# A minibinder for a Maricaulis RelE/ParE toxin

Our target is a RelE/ParE family toxin from a type II toxin-antitoxin system of Maricaulis.

Here is the target sequence: MGRDWRLTPLAEQSLREIARWTIETFGQNQAAAYMNDLIARCSELANGQAFEQNCSQLVDSAMPEDMCFSRCGQHFIVFVRDSDFVTIIEILHARSNLPARLSNLGEK

And here is our starting design, an 81-residue minibinder: NPLSPEEKAKVKRLAAEGFAAVQSTLDEMKARGASDEEIEATYRRMMDDYARKNGNLSPAELAAYRRHGRVLLIMWFVLND

Here is the predicted structure of the unmutated complex.
Amino acid sequence: MGRDWRLTPLAEQSLREIARWTIETFGQNQAAAYMNDLIARCSELANGQAFEQNCSQLVDSAMPEDMCFSRCGQHFIVFVRDSDFVTIIEILHARSNLPARLSNLGEK
Amino acid sequence: NPLSPEEKAKVKRLAAEGFAAVQSTLDEMKARGASDEEIEATYRRMMDDYARKNGNLSPAELAAYRRHGRVLLIMWFVLND
């Protein structure tokens, strides 16, 4: 078994906004399928079974060294690992300015 | 091991059935002004109870059931917002 995973309040809000947008745009069935893809990727990341990149490779500022991201569909899942959990920090649209968004997350 | 297609379909169906069984409780909690946190805690407990009572799920199946269940709750929050 791999690590468990959890969402920050910021990531929870992002998931709800993604769900709302995809329901409005594509309908409930396609939205549920896409949301399952995002949630399944979180489990894969916790188990070490998905491709990921370290955020420090994109941002020179004082990023947490364990902050990583992984692309799933049209979104980047940004997360950190600790001894007990993979914590999903945020879920960002792939067309966002990723280095700028990551810098803002790292300041917290 | 990854779940077979049959196991995936079983888990997805069981989660939908569990959600249908608990939905009136969620609706009542929302109508009474329960917080999202209270609704989530109750939902998780009731869905786990449903799985224990109606399924003989392996740990991998239970994990997938819980993932499906989480998506159903997110959708419920959005549709009832």

Every structure and outcome we discuss is computed rather than measured, so real binding may differ.

## The face of the binder's third helix

We begin with a quick look at V71F with M75V: the pair seems to hurt predicted binding badly. Both positions lie on the binder's third helix. In the starting design, V71 nestles among target A32, M35, N36 and I39, while M75 lies against target I23, Q28 and A31. The variant cannot be placed reliably on the target. Phenylalanine may crowd one site and valine may fall short of the other, but we cannot separate the two. The starting design remains our best so far, the incumbent, and each variant is built on whichever design holds that place.

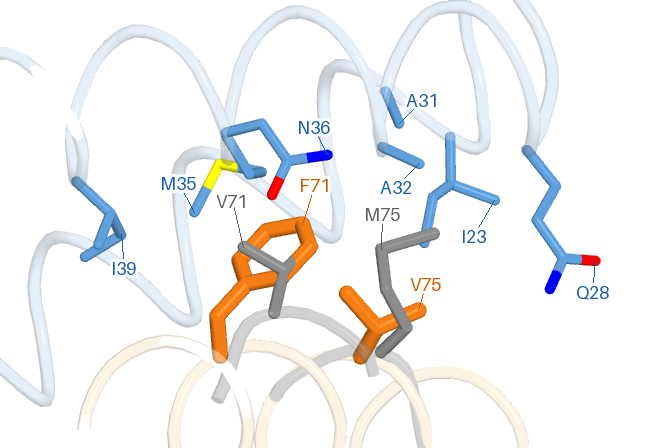
V71F and M75V, with old side chains in gray, new ones in orange, and target residues including I23, Q28, M35 and I39 in blue. In every panel, a dashed line is a polar contact in that particular model; the description keeps to bonds found in a majority of the models.

When introduced into this binder, H68L and V71F are predicted to impair binding severely. Binder H68 only grazes target N36 beforehand, and afterward no dependable binding arrangement emerges. Suspicion falls on the phenylalanine shared with the previous variant, although we have not seen it alone.

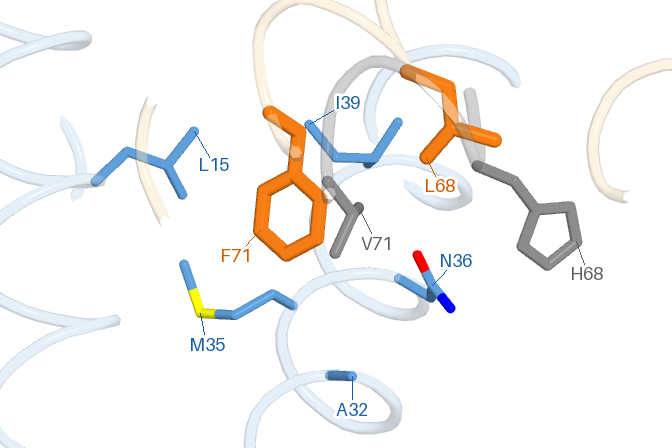
H68L and V71F beside target L15, A32, M35, N36 and I39.

When R45E and V78I are applied, contact with the target should weaken sharply. Binder R45, on the second helix, has no lasting contact with the target, whereas V78 rests against target R16, R20 and I23. The variant's placement is uncertain. Isoleucine's extra carbon might fit poorly, or the charge reversal might act indirectly.

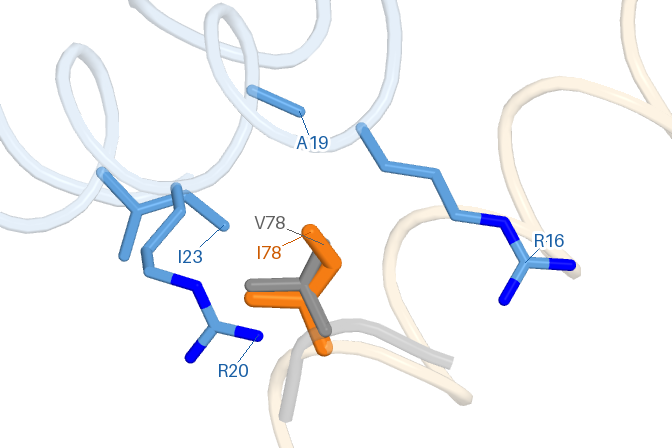
V78I with target R16, A19, R20 and I23.

Now we evaluate I74V, and this binder is expected to bind far more weakly than the incumbent. Binder I74 leans on target R16 and M35. Valine keeps the branched, nonpolar character and is just one carbon smaller, yet we get no trustworthy complex. I would infer that isoleucine's reach matters here.

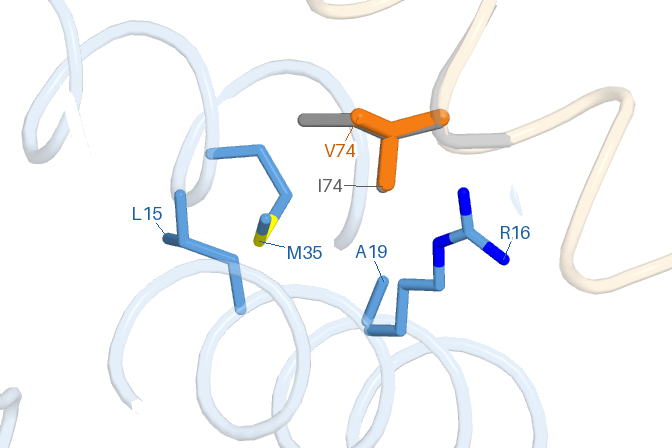
I74V laid onto the incumbent's pose, with target L15, R16, A19 and M35.

Following F77Y and L79K, the modelled complex is much less stable. Near the end of the helix, binder F77 lies along target R16, and binder L79 meets target I23 and Q28. The variant has no clear position on the target. Lysine would bring a charge next to the nonpolar I23, a plausible cost, but tyrosine's added hydroxyl could contribute too.

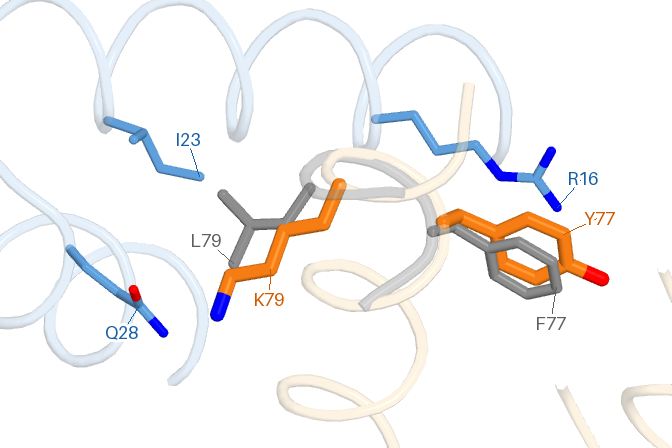
F77Y and L79K near target R16, I23 and Q28.

A quick pass on V78W suggests a heavy loss of predicted binding. The compact valine against target R16, R20 and I23 becomes the largest side chain available, and the binder no longer docks convincingly. There is probably too little room for an indole ring against that target helix.

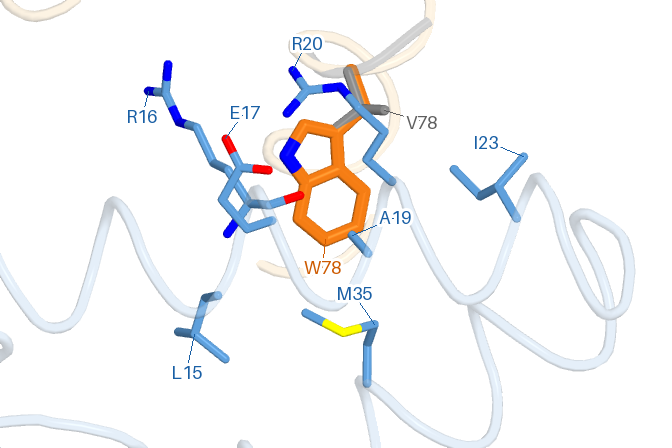
V78W overlaid on the incumbent's pose, among target residues including R16, A19, R20 and I23.

Introduced together, V71L and L79Q greatly impair computed binding. Leucine lengthens the side chain facing target M35 and I39, while glutamine puts a polar amide where leucine met target I23 and Q28. With no reliable structure for the new complex, either could be responsible.

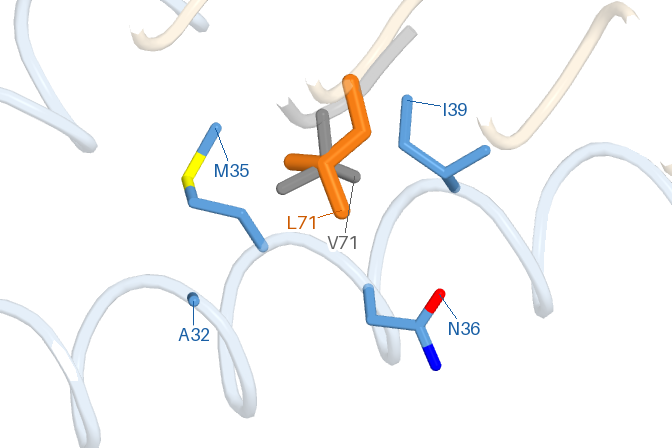
V71L facing target A32, M35, N36 and I39.

When we apply F77N, binding should persist about unchanged. The phenylalanine lay on target R16, and the small, polar asparagine finds no regular partner. The salt bridge from binder D36 to target R16 also goes, as does the contact of binder V71 with target I39. So the ring appears dispensable, even though it touches the target. With nothing gained, we keep the incumbent and its F77.

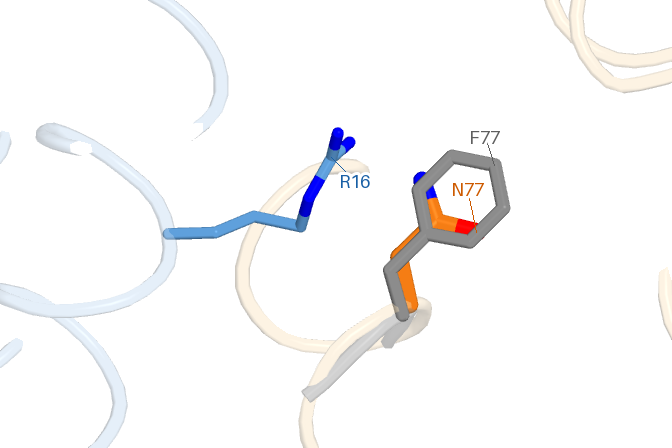
F77N next to target R16.

## Around target M35, N36 and I39

We evaluate V71Y, and the variant is predicted to bind much more weakly than the incumbent. Valine fitted against target A32, M35, N36 and I39; with tyrosine, the binder finds no definite seat. Here position 71 changes alone, which supports the idea that an aromatic ring is too bulky for this spot.

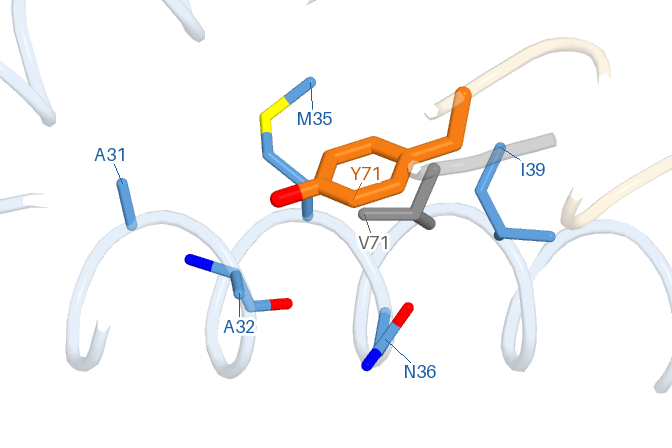
V71Y with target A31, A32, M35, N36 and I39.

Following V71S and F77D, the complex is expected to be less stable. Binder S71 trades valine's packing for a hydrogen bond to the backbone of target N36. Binder D77 replaces the ring's contact with a salt bridge to target R16, while binder D36 loses its own bridge to that arginine. The new polar contacts apparently do not repay what is lost, and the bridge has merely changed hands.

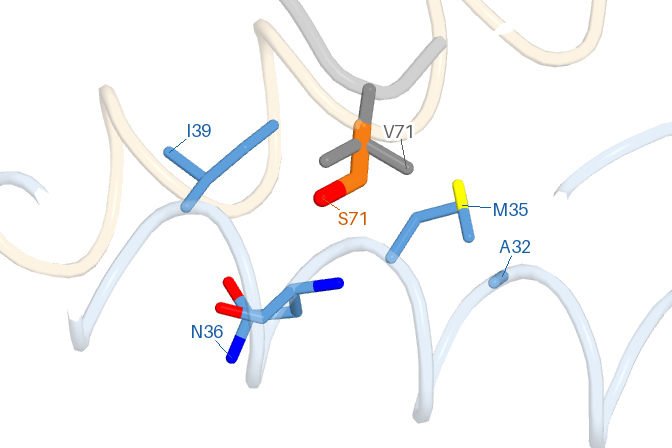
V71S beside target A32, M35, N36 and I39.

A quick check of V71K: it seems very damaging to modelled binding. Valine's contacts give way to an unresolved complex. A long, charged lysine would presumably have to shed water to sit beside target M35 and I39, which offer it little in return.

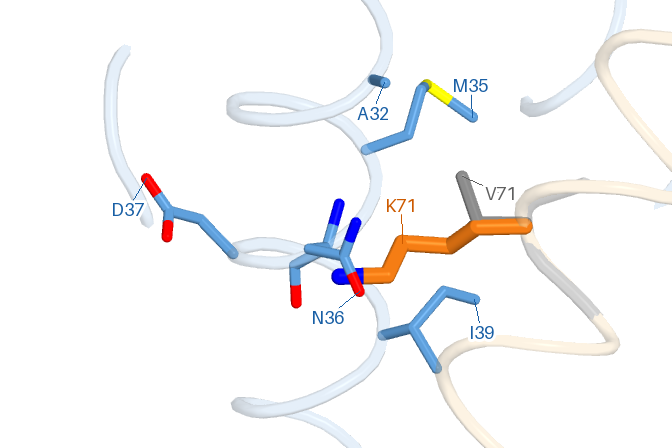
V71K laid onto the incumbent's pose, with target A32, M35, N36, D37 and I39.

When introduced into this binder, P59V and R67W have essentially no effect on predicted binding. Binder position 59 makes no consistent target contact either way. Binder R67 lay against target I39 and S43, and the tryptophan instead covers target W5, L7 and I39. Meanwhile, binder R70 leaves target W5 for a salt bridge with target E12, and binder V71 loses target A32 and N36. Gains and losses may simply cancel, and neither substitution is carried forward.

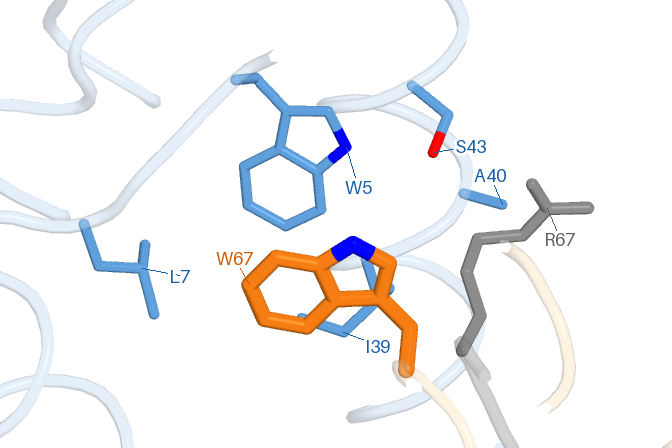
R67W among target W5, L7, I39, A40 and S43.

With V71A applied, the hold on the target should weaken greatly. Alanine still touches target M35 and N36, but no longer reaches A32 or I39. It seems this site can be underfilled as well as crowded. The variant with serine, also small, suffers less, perhaps through its hydrogen bond or the accompanying F77D.

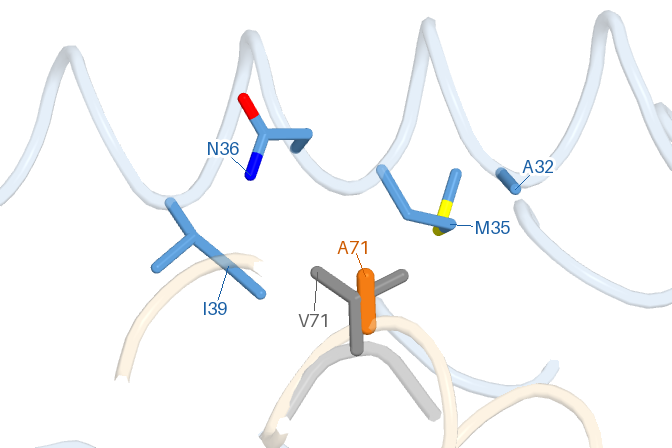
V71A against target A32, M35, N36 and I39.

We evaluate V71L on its own, and computed binding is far weaker than the incumbent's. Valine's fit among target A32, M35, N36 and I39 is replaced by no credible arrangement. Leucine is nonpolar too, but it is longer and branches farther from the backbone, so shape appears to count alongside hydrophobicity. V71 stays.

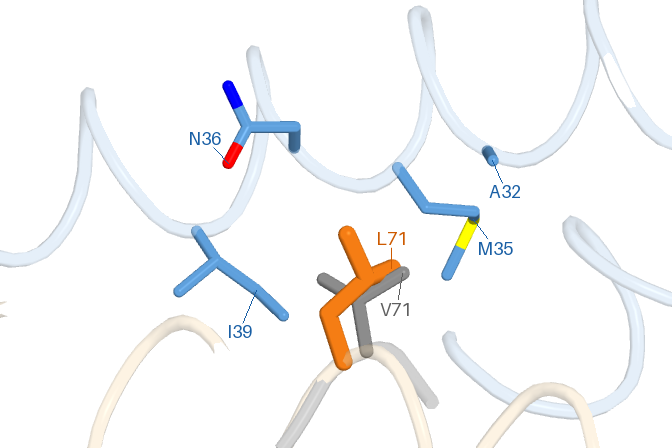
V71L alone, with target A32, M35, N36 and I39.

## Target R16 and R20

Following D36E and D81E, the predicted complex is more stable. Binder position 36, on the second helix, forms a salt bridge with target R16 both before and after. Position 81, in the binder's terminal loop, likewise keeps its bridge to target R20. Glutamate carries the same charge on a longer arm, which may let these pairs meet more comfortably. The contacts alone do not explain the gain: binder V71 actually loses target I39, and binder L79 loses target Q28. We cannot credit either substitution separately, and both go into the new incumbent.

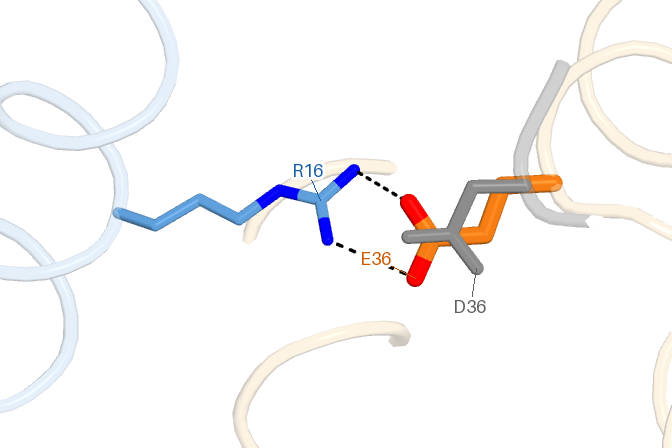
D36E with target R16.

A quick look at V78H with E81L: the pair seems to hurt computed binding severely. In the incumbent, V78 presses on target R16 and R20, and E81 pairs with R20. The variant has no well-defined binding position. Histidine brings a larger, polar ring to valine's site, and leucine cannot form the salt bridge, so either could be costly. We keep neither.

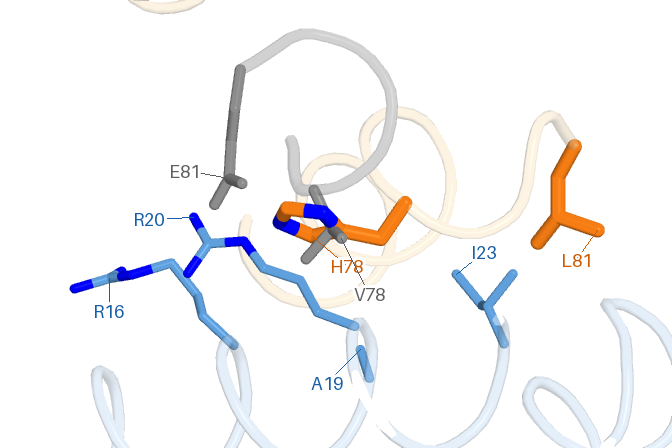
V78H and E81L near target R16, A19, R20 and I23.

## The edges of the interface

When introduced into the incumbent, H68R improves predicted binding. On the binder's third helix, histidine only brushed target N36, whereas arginine settles against it. The longer, flexible side chain probably closes a gap. Binder E40 also comes close to target E12 again, as in the starting design, an unfavorable pairing of negative charges that does not erase the gain. R68 joins E36 and E81 in the incumbent.

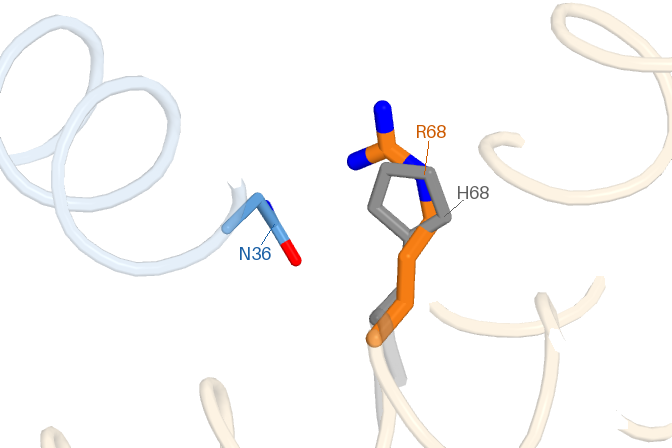
H68R beside target N36.

When R70F is applied, contact with the target should strengthen. Binder R70 rested on target W5, while phenylalanine reaches target M1, L7, L15 and I39. These are all nonpolar, so an uncharged ring likely suits them better than arginine does. Binder R67 also gains a hydrogen bond to target S43, although binder I74 loses touch with target M35. We carry F70 forward in the new incumbent.

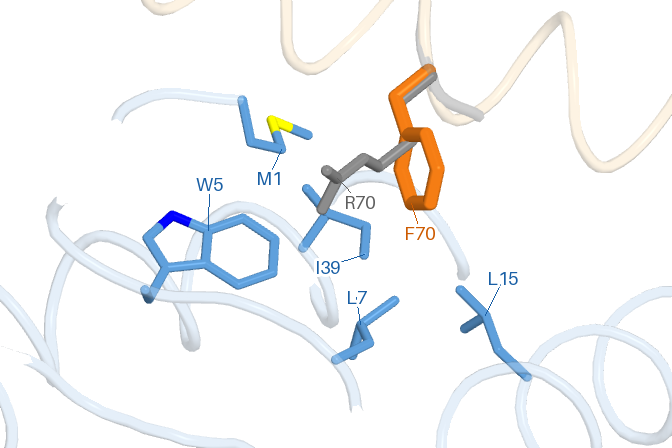
R70F among target M1, W5, L7, L15 and I39.

We evaluate E81D, and this binder is expected to bind about as strongly as the incumbent. Either acid forms the salt bridge with target R20, so length seems to matter little at the binder's tip. That hints that D36E was the more useful half of the earlier pair, though the surrounding design has since changed. The incumbent keeps E81.

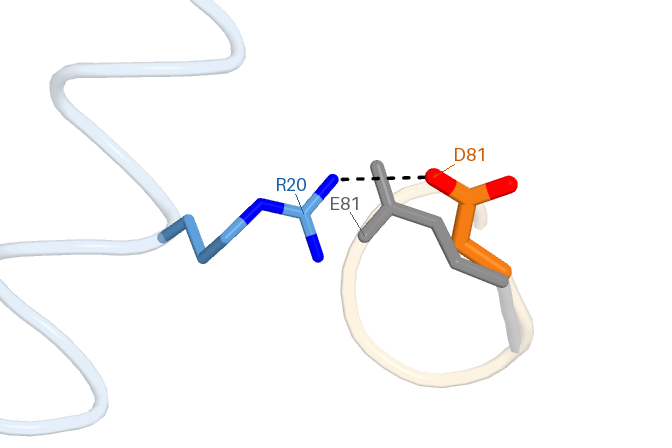
E81D with target R20.

## The interface as a whole

Our best design carries D36E, H68R, R70F and D81E. It is predicted to bind far better than the starting design, and its interface is modelled with confidence.

Here is its sequence: NPLSPEEKAKVKRLAAEGFAAVQSTLDEMKARGASEEEIEATYRRMMDDYARKNGNLSPAELAAYRRRGFVLLIMWFVLNE

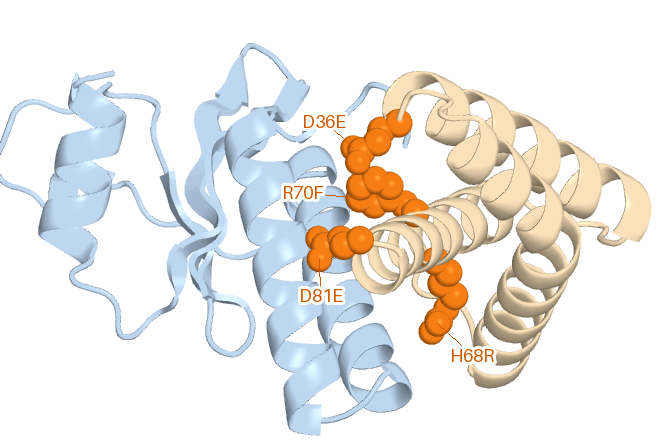
The whole final complex, with the target in pale blue, the binder in pale orange, and side chains that differ from the start as orange spheres.

So what does this target want? The predictions favor a closely fitted, nonpolar face on the binder's third helix. V71 sits against target M35, N36 and I39, I74 against target R16, and V78 against target R16 and R20. These positions appear to need branched side chains of just the right size. Binder M75 and L79 extend that face over target I23, although we only see them changed alongside other substitutions.

Around that core, the predictions favor phenylalanine at binder position 70 for the target's nonpolar patch, arginine at 68 to reach target N36, and acids facing the target's arginines: glutamate at 36 for R16, and either acid at 81 for R20. Binder positions 67 and 77 look more forgiving.

What they argue against is shortening binder I74, enlarging V78, or exchanging V71 for something bulkier, smaller or charged. In these models, the strongest binding comes from preserving that snug core and adjusting reach and chemistry around it.